# Substitutions in a minibinder against an ABM domain-containing protein

The starting design is a 74-residue helical minibinder that rests its first and third helices against an ABM domain-containing protein from a Chloroflexota bacterium.

Target sequence, possibly one domain of the protein: MSTEEVGMYGTIMRAKLKEGQQDAFRRFAQEQGSPAEASGWVSSEFAVEDKDPSRIVGIIRFKDKESYVKNANAPRTNDSYNQMLKFFEAPPEWIDVTYVAFQGEPLKEYMTAGATLTS

Starting design: GDEERFERNRRLRDEIHRLFVLLERRLADPQGTVAEAIELYRQMEAVEREMPPGSANARFARELRPEAAELIAQ

Along helix 1, the binder's Phe6 lies against target Tyr68, Val69 and Ala72, and its Arg10 pairs with target Asp96. Binder Arg13, Asp14 and His17 continue across target Asn78, Leu85 and the loop around Pro91. From helix 3, Arg59 pairs with target Asp79, and Phe60 covers target Asn82 and Lys86.

All structures and effects are computed rather than measured, with each outcome resting on how a prediction model scores the interface. Each mutant is made from and compared with the reference, the best design so far.

## E50Q

Problem: What does removing a negative charge from helix 2 do?

Solution: Predicted binding is essentially unchanged, so the starting design remains the reference. Neither glutamate nor glutamine keeps a contact with the target here.

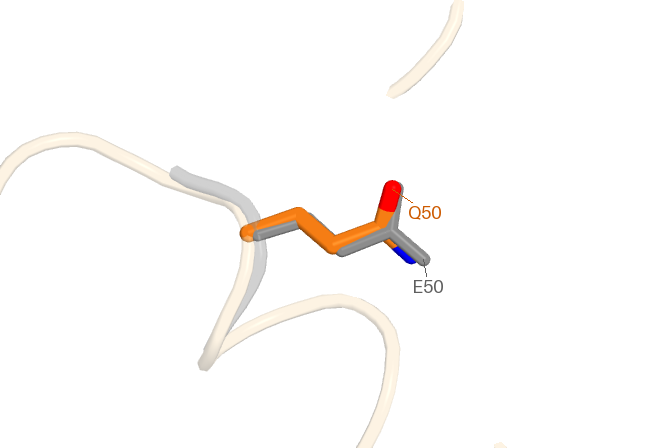
E50Q has no target residue near enough to draw; close-ups show old side chains in gray, new ones in orange and target residues in blue. Throughout, dashed lines are the polar contacts of just the one model drawn; the description keeps to bonds found in a majority of the models.

## R5E + F6L + F60W

Problem: How does a charge reversal fare alongside two phenylalanine replacements?

Solution: Predicted binding is weaker. The mutant cannot be placed reliably, so its contacts are unknown. Leucine may cover target Tyr68, Val69 and Ala72 less fully than Phe6, but either other substitution could be responsible.

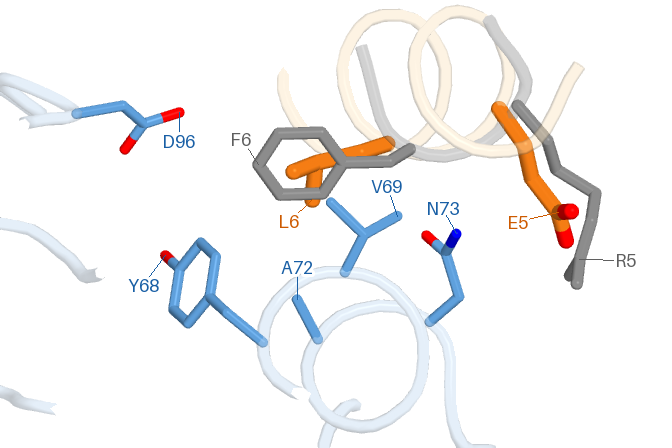
F6L and R5E beside target Tyr68, Val69, Ala72 and Asn73.

## R5M + D14S + R25K

Problem: What if helix 1 trades two arginines and an aspartate for methionine, lysine and serine?

Solution: The prediction is about level with the reference. Met5 leans on target Asn73 as arginine did, and Lys25 gives up only a glancing contact with target Glu89. Ser14 loses the hydrogen bond to target Trp94, which seems dispensable here or offset by small gains elsewhere.

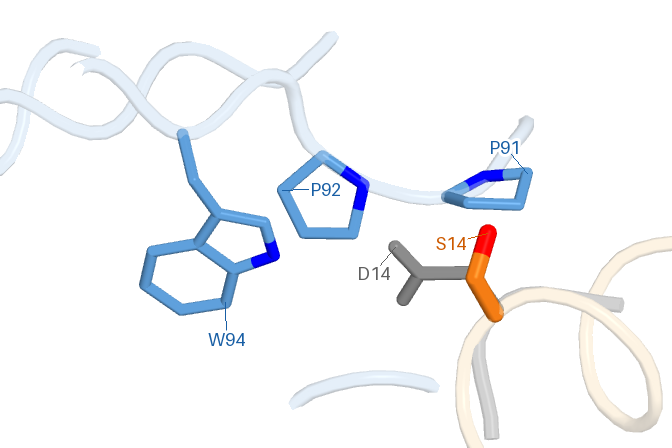
D14S near target Pro91, Pro92 and Trp94.

## R10Q + R59V + E67R

Problem: What happens when two arginines become neutral and another appears on helix 3?

Solution: The mutant comes out behind in the prediction, with no dependable placement. Binder Arg10 and Arg59 formed salt bridges with target Asp96 and Asp79, whereas Glu67 had no lasting contact. Removing both bridges is a plausible cause.

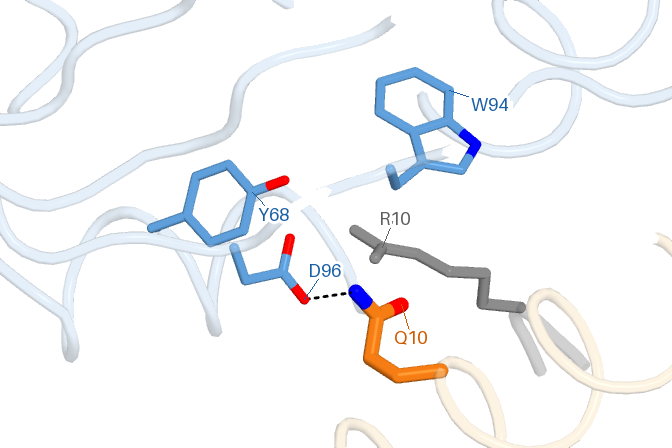
R10Q with target Tyr68, Trp94 and Asp96.

## H17W + Q31N + N57Q

Problem: What comes of a larger ring on helix 1, with amide swaps in a loop and helix 3?

Solution: Predicted binding is far stronger, and this mutant becomes the reference. Trp17 keeps histidine's contacts with target Leu85, Ala90 and Pro91, including the hydrogen bond to the Leu85 backbone. It also reaches target Lys18 and Lys86 and bonds to the backbone of target Phe88. Nearby, binder Arg13 and Asp14 gain hydrogen bonds to target Asn82 and Tyr81, respectively, while Arg10 loses its bond to target Tyr68.

Binder Asn31 and Gln57 make no lasting contact. The broad indole, fitting against the target loop, is therefore the likeliest contributor, although it is not tested alone.

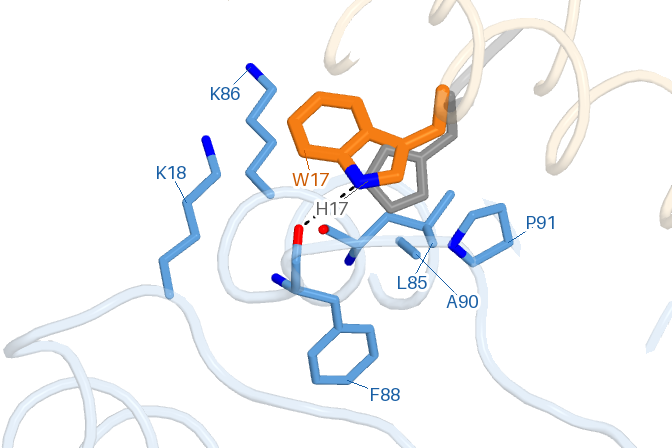
H17W among target Lys18, Leu85, Lys86, Phe88, Ala90 and Pro91.

## F6H + D14T + F60Y

Problem: How do two more polar rings and a threonine affect the design?

Solution: Predicted binding is sharply reduced, and the arrangement becomes uncertain. Binder Phe6 and Phe60 supplied nonpolar packing, and Asp14 bonded to target Tyr81 and Trp94. Burying polar groups without partners may be costly, but the three effects cannot be separated.

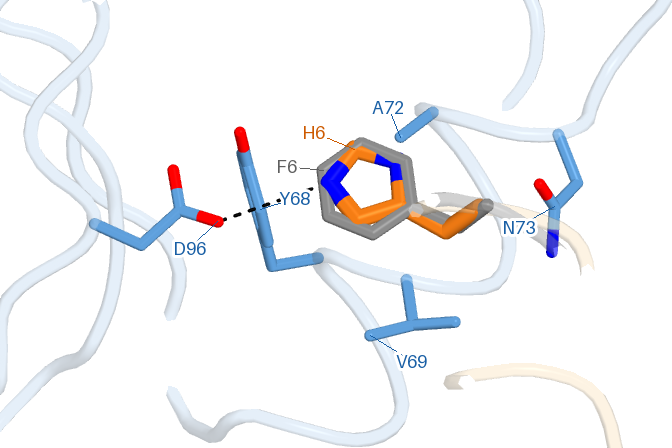
F6H beside target Tyr68, Val69 and Ala72.

## L64R

Problem: What does arginine do in place of a helix 3 leucine?

Solution: It is predicted to weaken binding. Leu64 had no regular target contact, but Arg64 brings a positive charge close to target Lys86, and binder Glu63 loses its salt bridge to that lysine. Repulsion is the likely explanation.

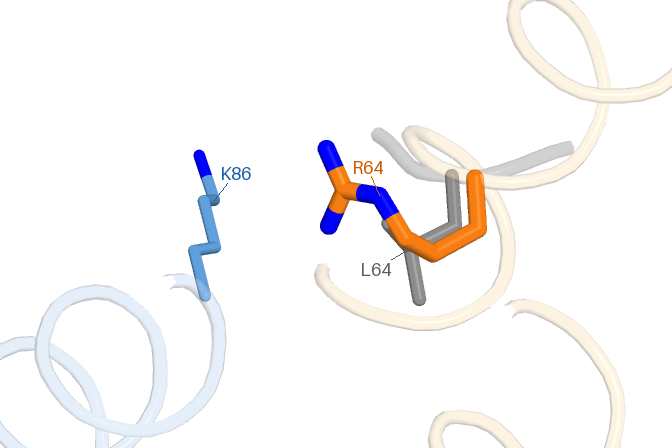
L64R near target Lys86.

## R13E + D14Y + R18S

Problem: What follows from changing three charged residues in mid-helix 1?

Solution: The mutant is far inferior by the score, and the binder shifts. Arg13 engaged target Asn78, Tyr81, Asn82 and Leu85, whereas Glu13 reaches only Tyr81. Tyr14 loses aspartate's hydrogen bonds, and Ser18 only grazes target Pro91. Binder Trp17 also loses both bonds to the target backbone, suggesting that its neighbours help hold it in position.

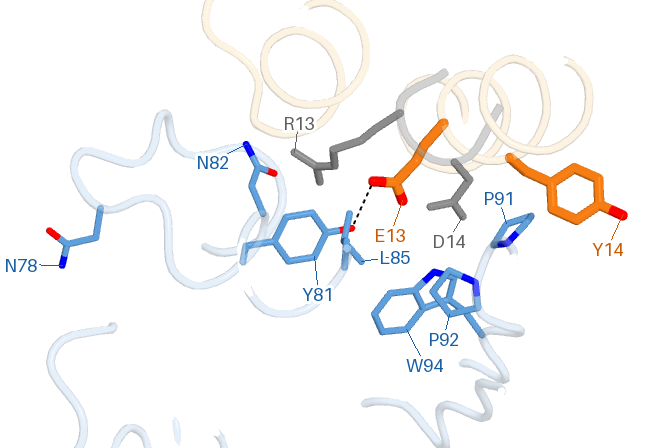
R13E and D14Y with target Asn78, Tyr81, Asn82, Pro91 and Trp94.

## F6K + R13L + F60Y

Problem: What if lysine and leucine enter helix 1 while helix 3 gains a hydroxyl?

Solution: Predicted binding is much weaker, and no trustworthy complex emerges. Lysine puts a charge where binder Phe6 met a largely nonpolar patch, and leucine cannot reproduce Arg13's hydrogen bonds to target Asn78 and Asn82. Any of the three substitutions may contribute.

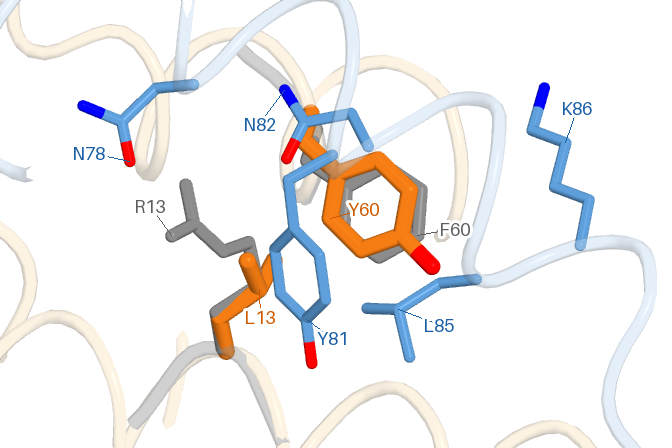
R13L and F60Y, overlaid on the reference's pose, with target Asn78, Tyr81, Asn82, Leu85 and Lys86.

## R59H

Problem: How does histidine compare with arginine on helix 3?

Solution: Predicted binding is reduced. Shorter and mostly uncharged, His59 loses the salt bridge to target Asp79 and only brushes target Asn78. Binder Arg13 also loses its bonds to target Asn78 and Asn82, so Arg59 may steady that whole polar network.

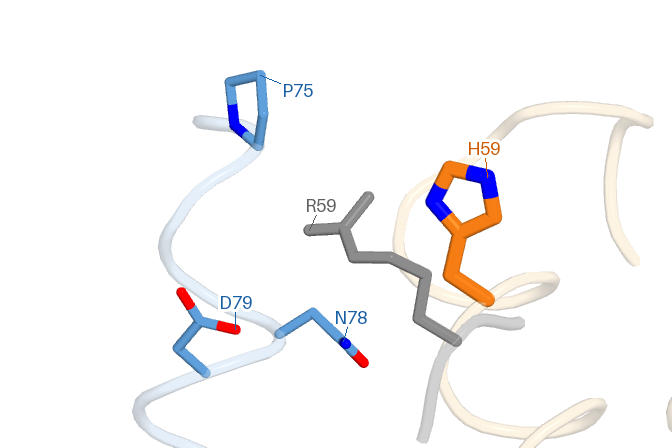
R59H near target Pro75, Asn78 and Asp79.

## E3M + R5M + A56L

Problem: What do two methionines near the N-terminus and a leucine on helix 3 bring?

Solution: Together they are predicted to weaken binding. Met3 still touches target Lys65 but cannot form glutamate's salt bridge, and Met5 loses a faint contact with target Asn73. Leu56 reaches target Pro75 but lacks alanine's backbone hydrogen bond to target Asn82. The added packing apparently does not repay the polar losses.

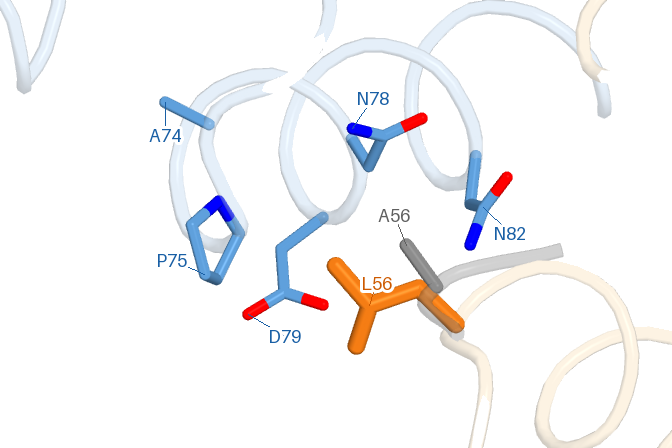
A56L beside target Pro75, Asn78 and Asn82.

## R18E

Problem: Does reversing this charge on helix 1 matter?

Solution: Predicted binding stays about the same, and Arg18 is retained. Both side chains rest against target Pro91, probably through their carbon stems, which would explain the indifference to charge.

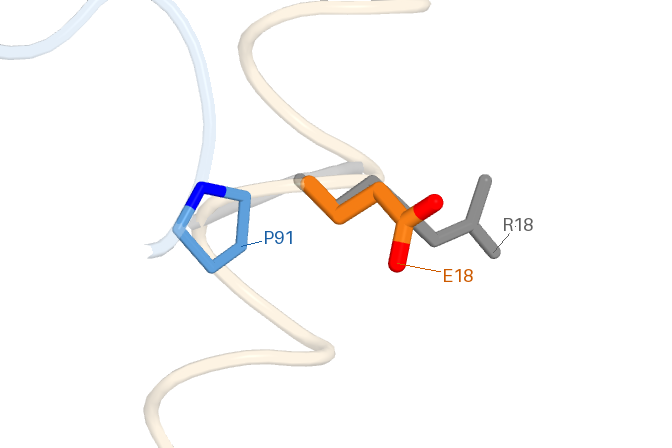
R18E next to target Pro91.

## E7Y

Problem: What happens when a glutamate early in helix 1 becomes tyrosine?

Solution: Predicted binding is improved, and E7Y joins the reference. Glu7 had no stable partner on the target, whereas Tyr7 hydrogen-bonds to target Tyr9, presumably helped by its longer reach. Binder Gln57 also gains a bond to target Asn78, which may contribute.

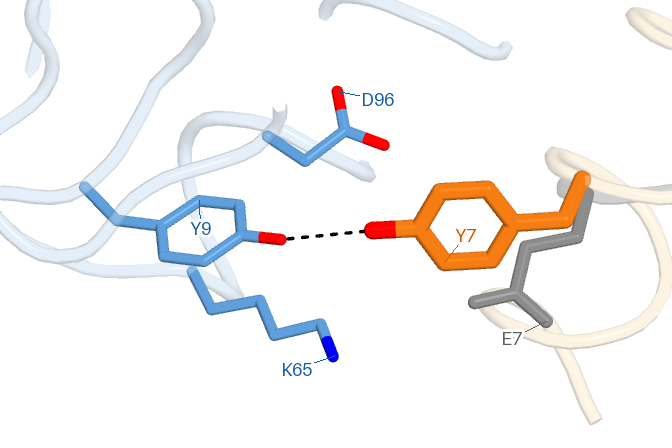
E7Y with target Tyr9, Lys65 and Asp96.

## R13K

Problem: How does lysine compare with arginine in mid-helix 1?

Solution: Lysine is inferior by the score. It keeps the hydrogen bonds to target Asn78 and Asn82 and the packing against Tyr81 and Leu85, so its own contacts do not explain the result. The cost may be indirect, since binder Trp17 loses touch with target Lys18 and Gln57 loses its bond to target Asn78.

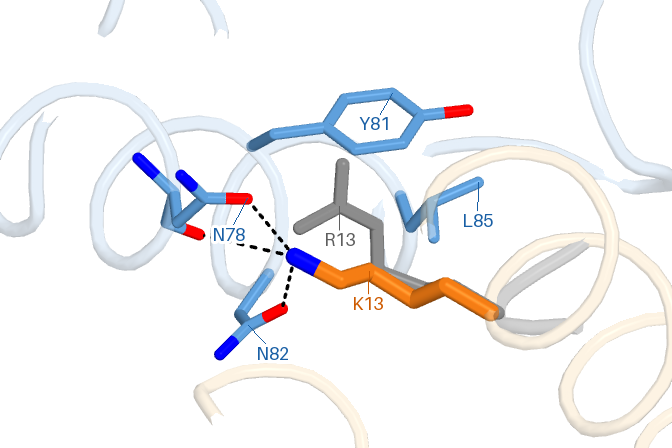
R13K among target Asn78, Tyr81, Asn82 and Leu85.

## V47I

Problem: What does one extra carbon in helix 2 do?

Solution: Predicted binding is effectively unchanged, and Val47 stays. Neither side chain engages the target.

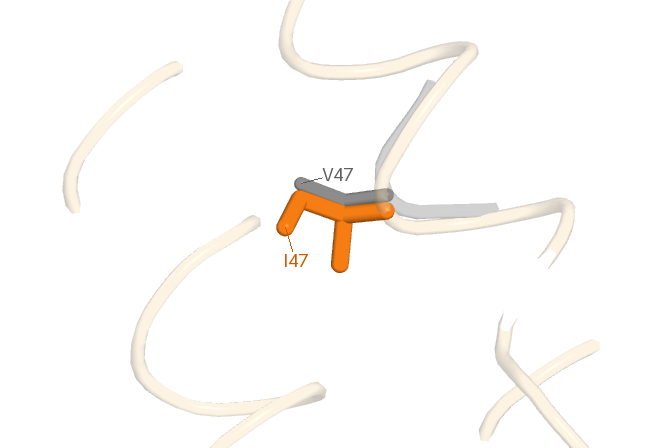
V47I, with no target residue close enough to show.

## E24D + F60K + E63D

Problem: What if two acidic side chains shorten and a helix 3 ring becomes lysine?

Solution: The mutant falls far behind in the prediction and has no reliable docked position. Binder Phe60 lay against target Asn82, Leu85 and Lys86, and Glu63 paired with that lysine. Lys60 could repel it, and Asp63 may fall short of it. Binder Glu24 had only skimmed target Lys18.

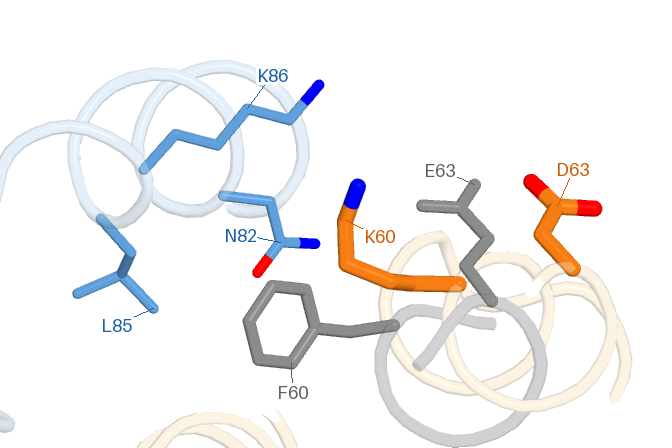
F60K and E63D near target Asn82, Leu85 and Lys86.

## D2S + R10S + E24S

Problem: How do three serines fare in place of charged residues in and just before helix 1?

Solution: They are predicted to weaken binding greatly, leaving the new contacts uncertain. Binder Asp2 bonded to target Asn73 through the backbone, and Glu24 made little contact. Arg10 lay against target Trp94 and paired with Asp96, so shrinking it is a plausible but unproven cause.

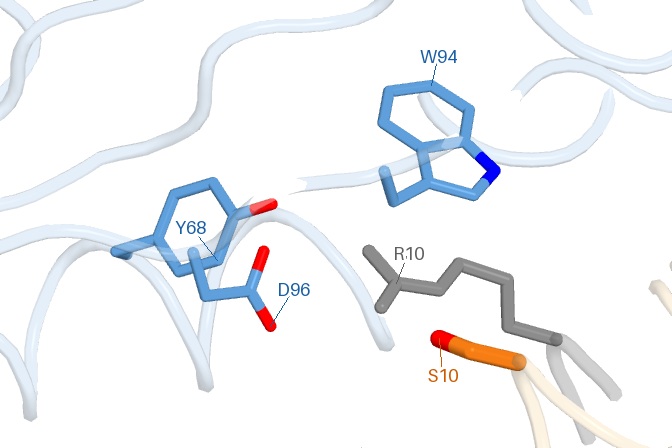
R10S with target Tyr68, Trp94 and Asp96.

## R5L + F6W + R10Y

Problem: What comes of placing leucine, tryptophan and tyrosine early in helix 1?

Solution: The mutant comes out ahead in the prediction and becomes the reference. Trp6 covers target Tyr68, Val69 and Ala72 as phenylalanine did, while Leu5 makes no lasting contact. Tyr10 gives up arginine's contacts with target Trp94 and Asp96, instead packing against Ala72 and Tyr81 and bonding to the Ala72 backbone. Binder Asp14 also packs against target Tyr81.

The aromatic packing may outweigh the losses, which include binder Tyr7's bond to target Tyr9 and contacts made by binder Asp2 and Glu3. No single substitution can take the credit.

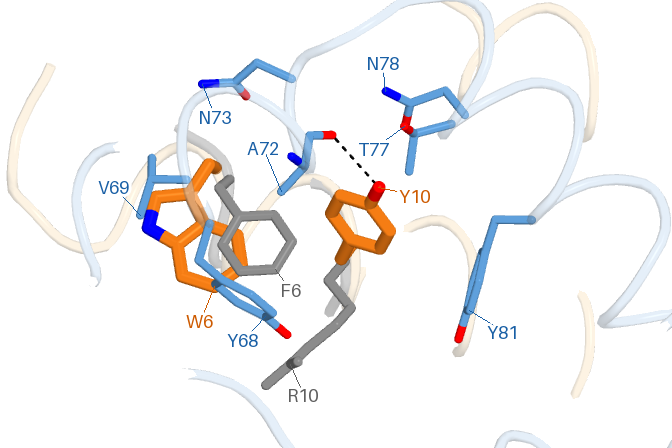
F6W and R10Y beside target Tyr68, Val69, Ala72 and Tyr81.

## The final design and what the target favors

The best design carries R5L + F6W + E7Y + R10Y + H17W + Q31N + N57Q. Its predicted binding is far stronger than that of the starting design, and its interface is modelled with confidence.

Final design: GDEELWYRNYRLRDEIWRLFVLLERRLADPNGTVAEAIELYRQMEAVEREMPPGSAQARFARELRPEAAELIAQ

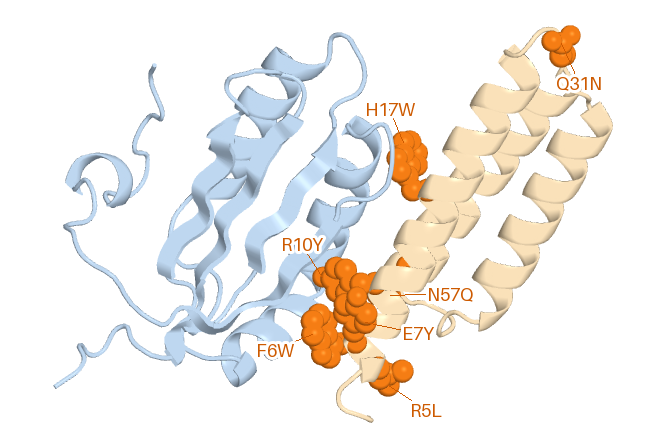
The final complex, with the target in pale blue, the binder in pale orange and side chains that differ from the start as orange spheres.

The predictions favor a row of aromatic residues along binder helix 1: Trp6 on the target's Tyr68, Val69 and Ala72 patch, Tyr10 against target Ala72 and Tyr81, and Trp17 along the target stretch from Leu85 to Pro91. Each arrives with other substitutions, so its individual role is inferred. Binder Tyr7 helps as a single substitution, although its hydrogen bond does not persist.

Around target Asn78, Asp79 and Asn82, the predictions prefer arginine to lysine at binder position 13 and to histidine at 59. Binder Ala56 and Phe60 also appear worth keeping, as every mutant replacing them falls behind, though always with other substitutions present.

The predictions argue against a positive charge near target Lys86 and, less directly, against smaller or more polar residues at binder position 6 and glutamine or serine at 10. Binder positions 18, 47 and 50 tolerate the substitutions tried.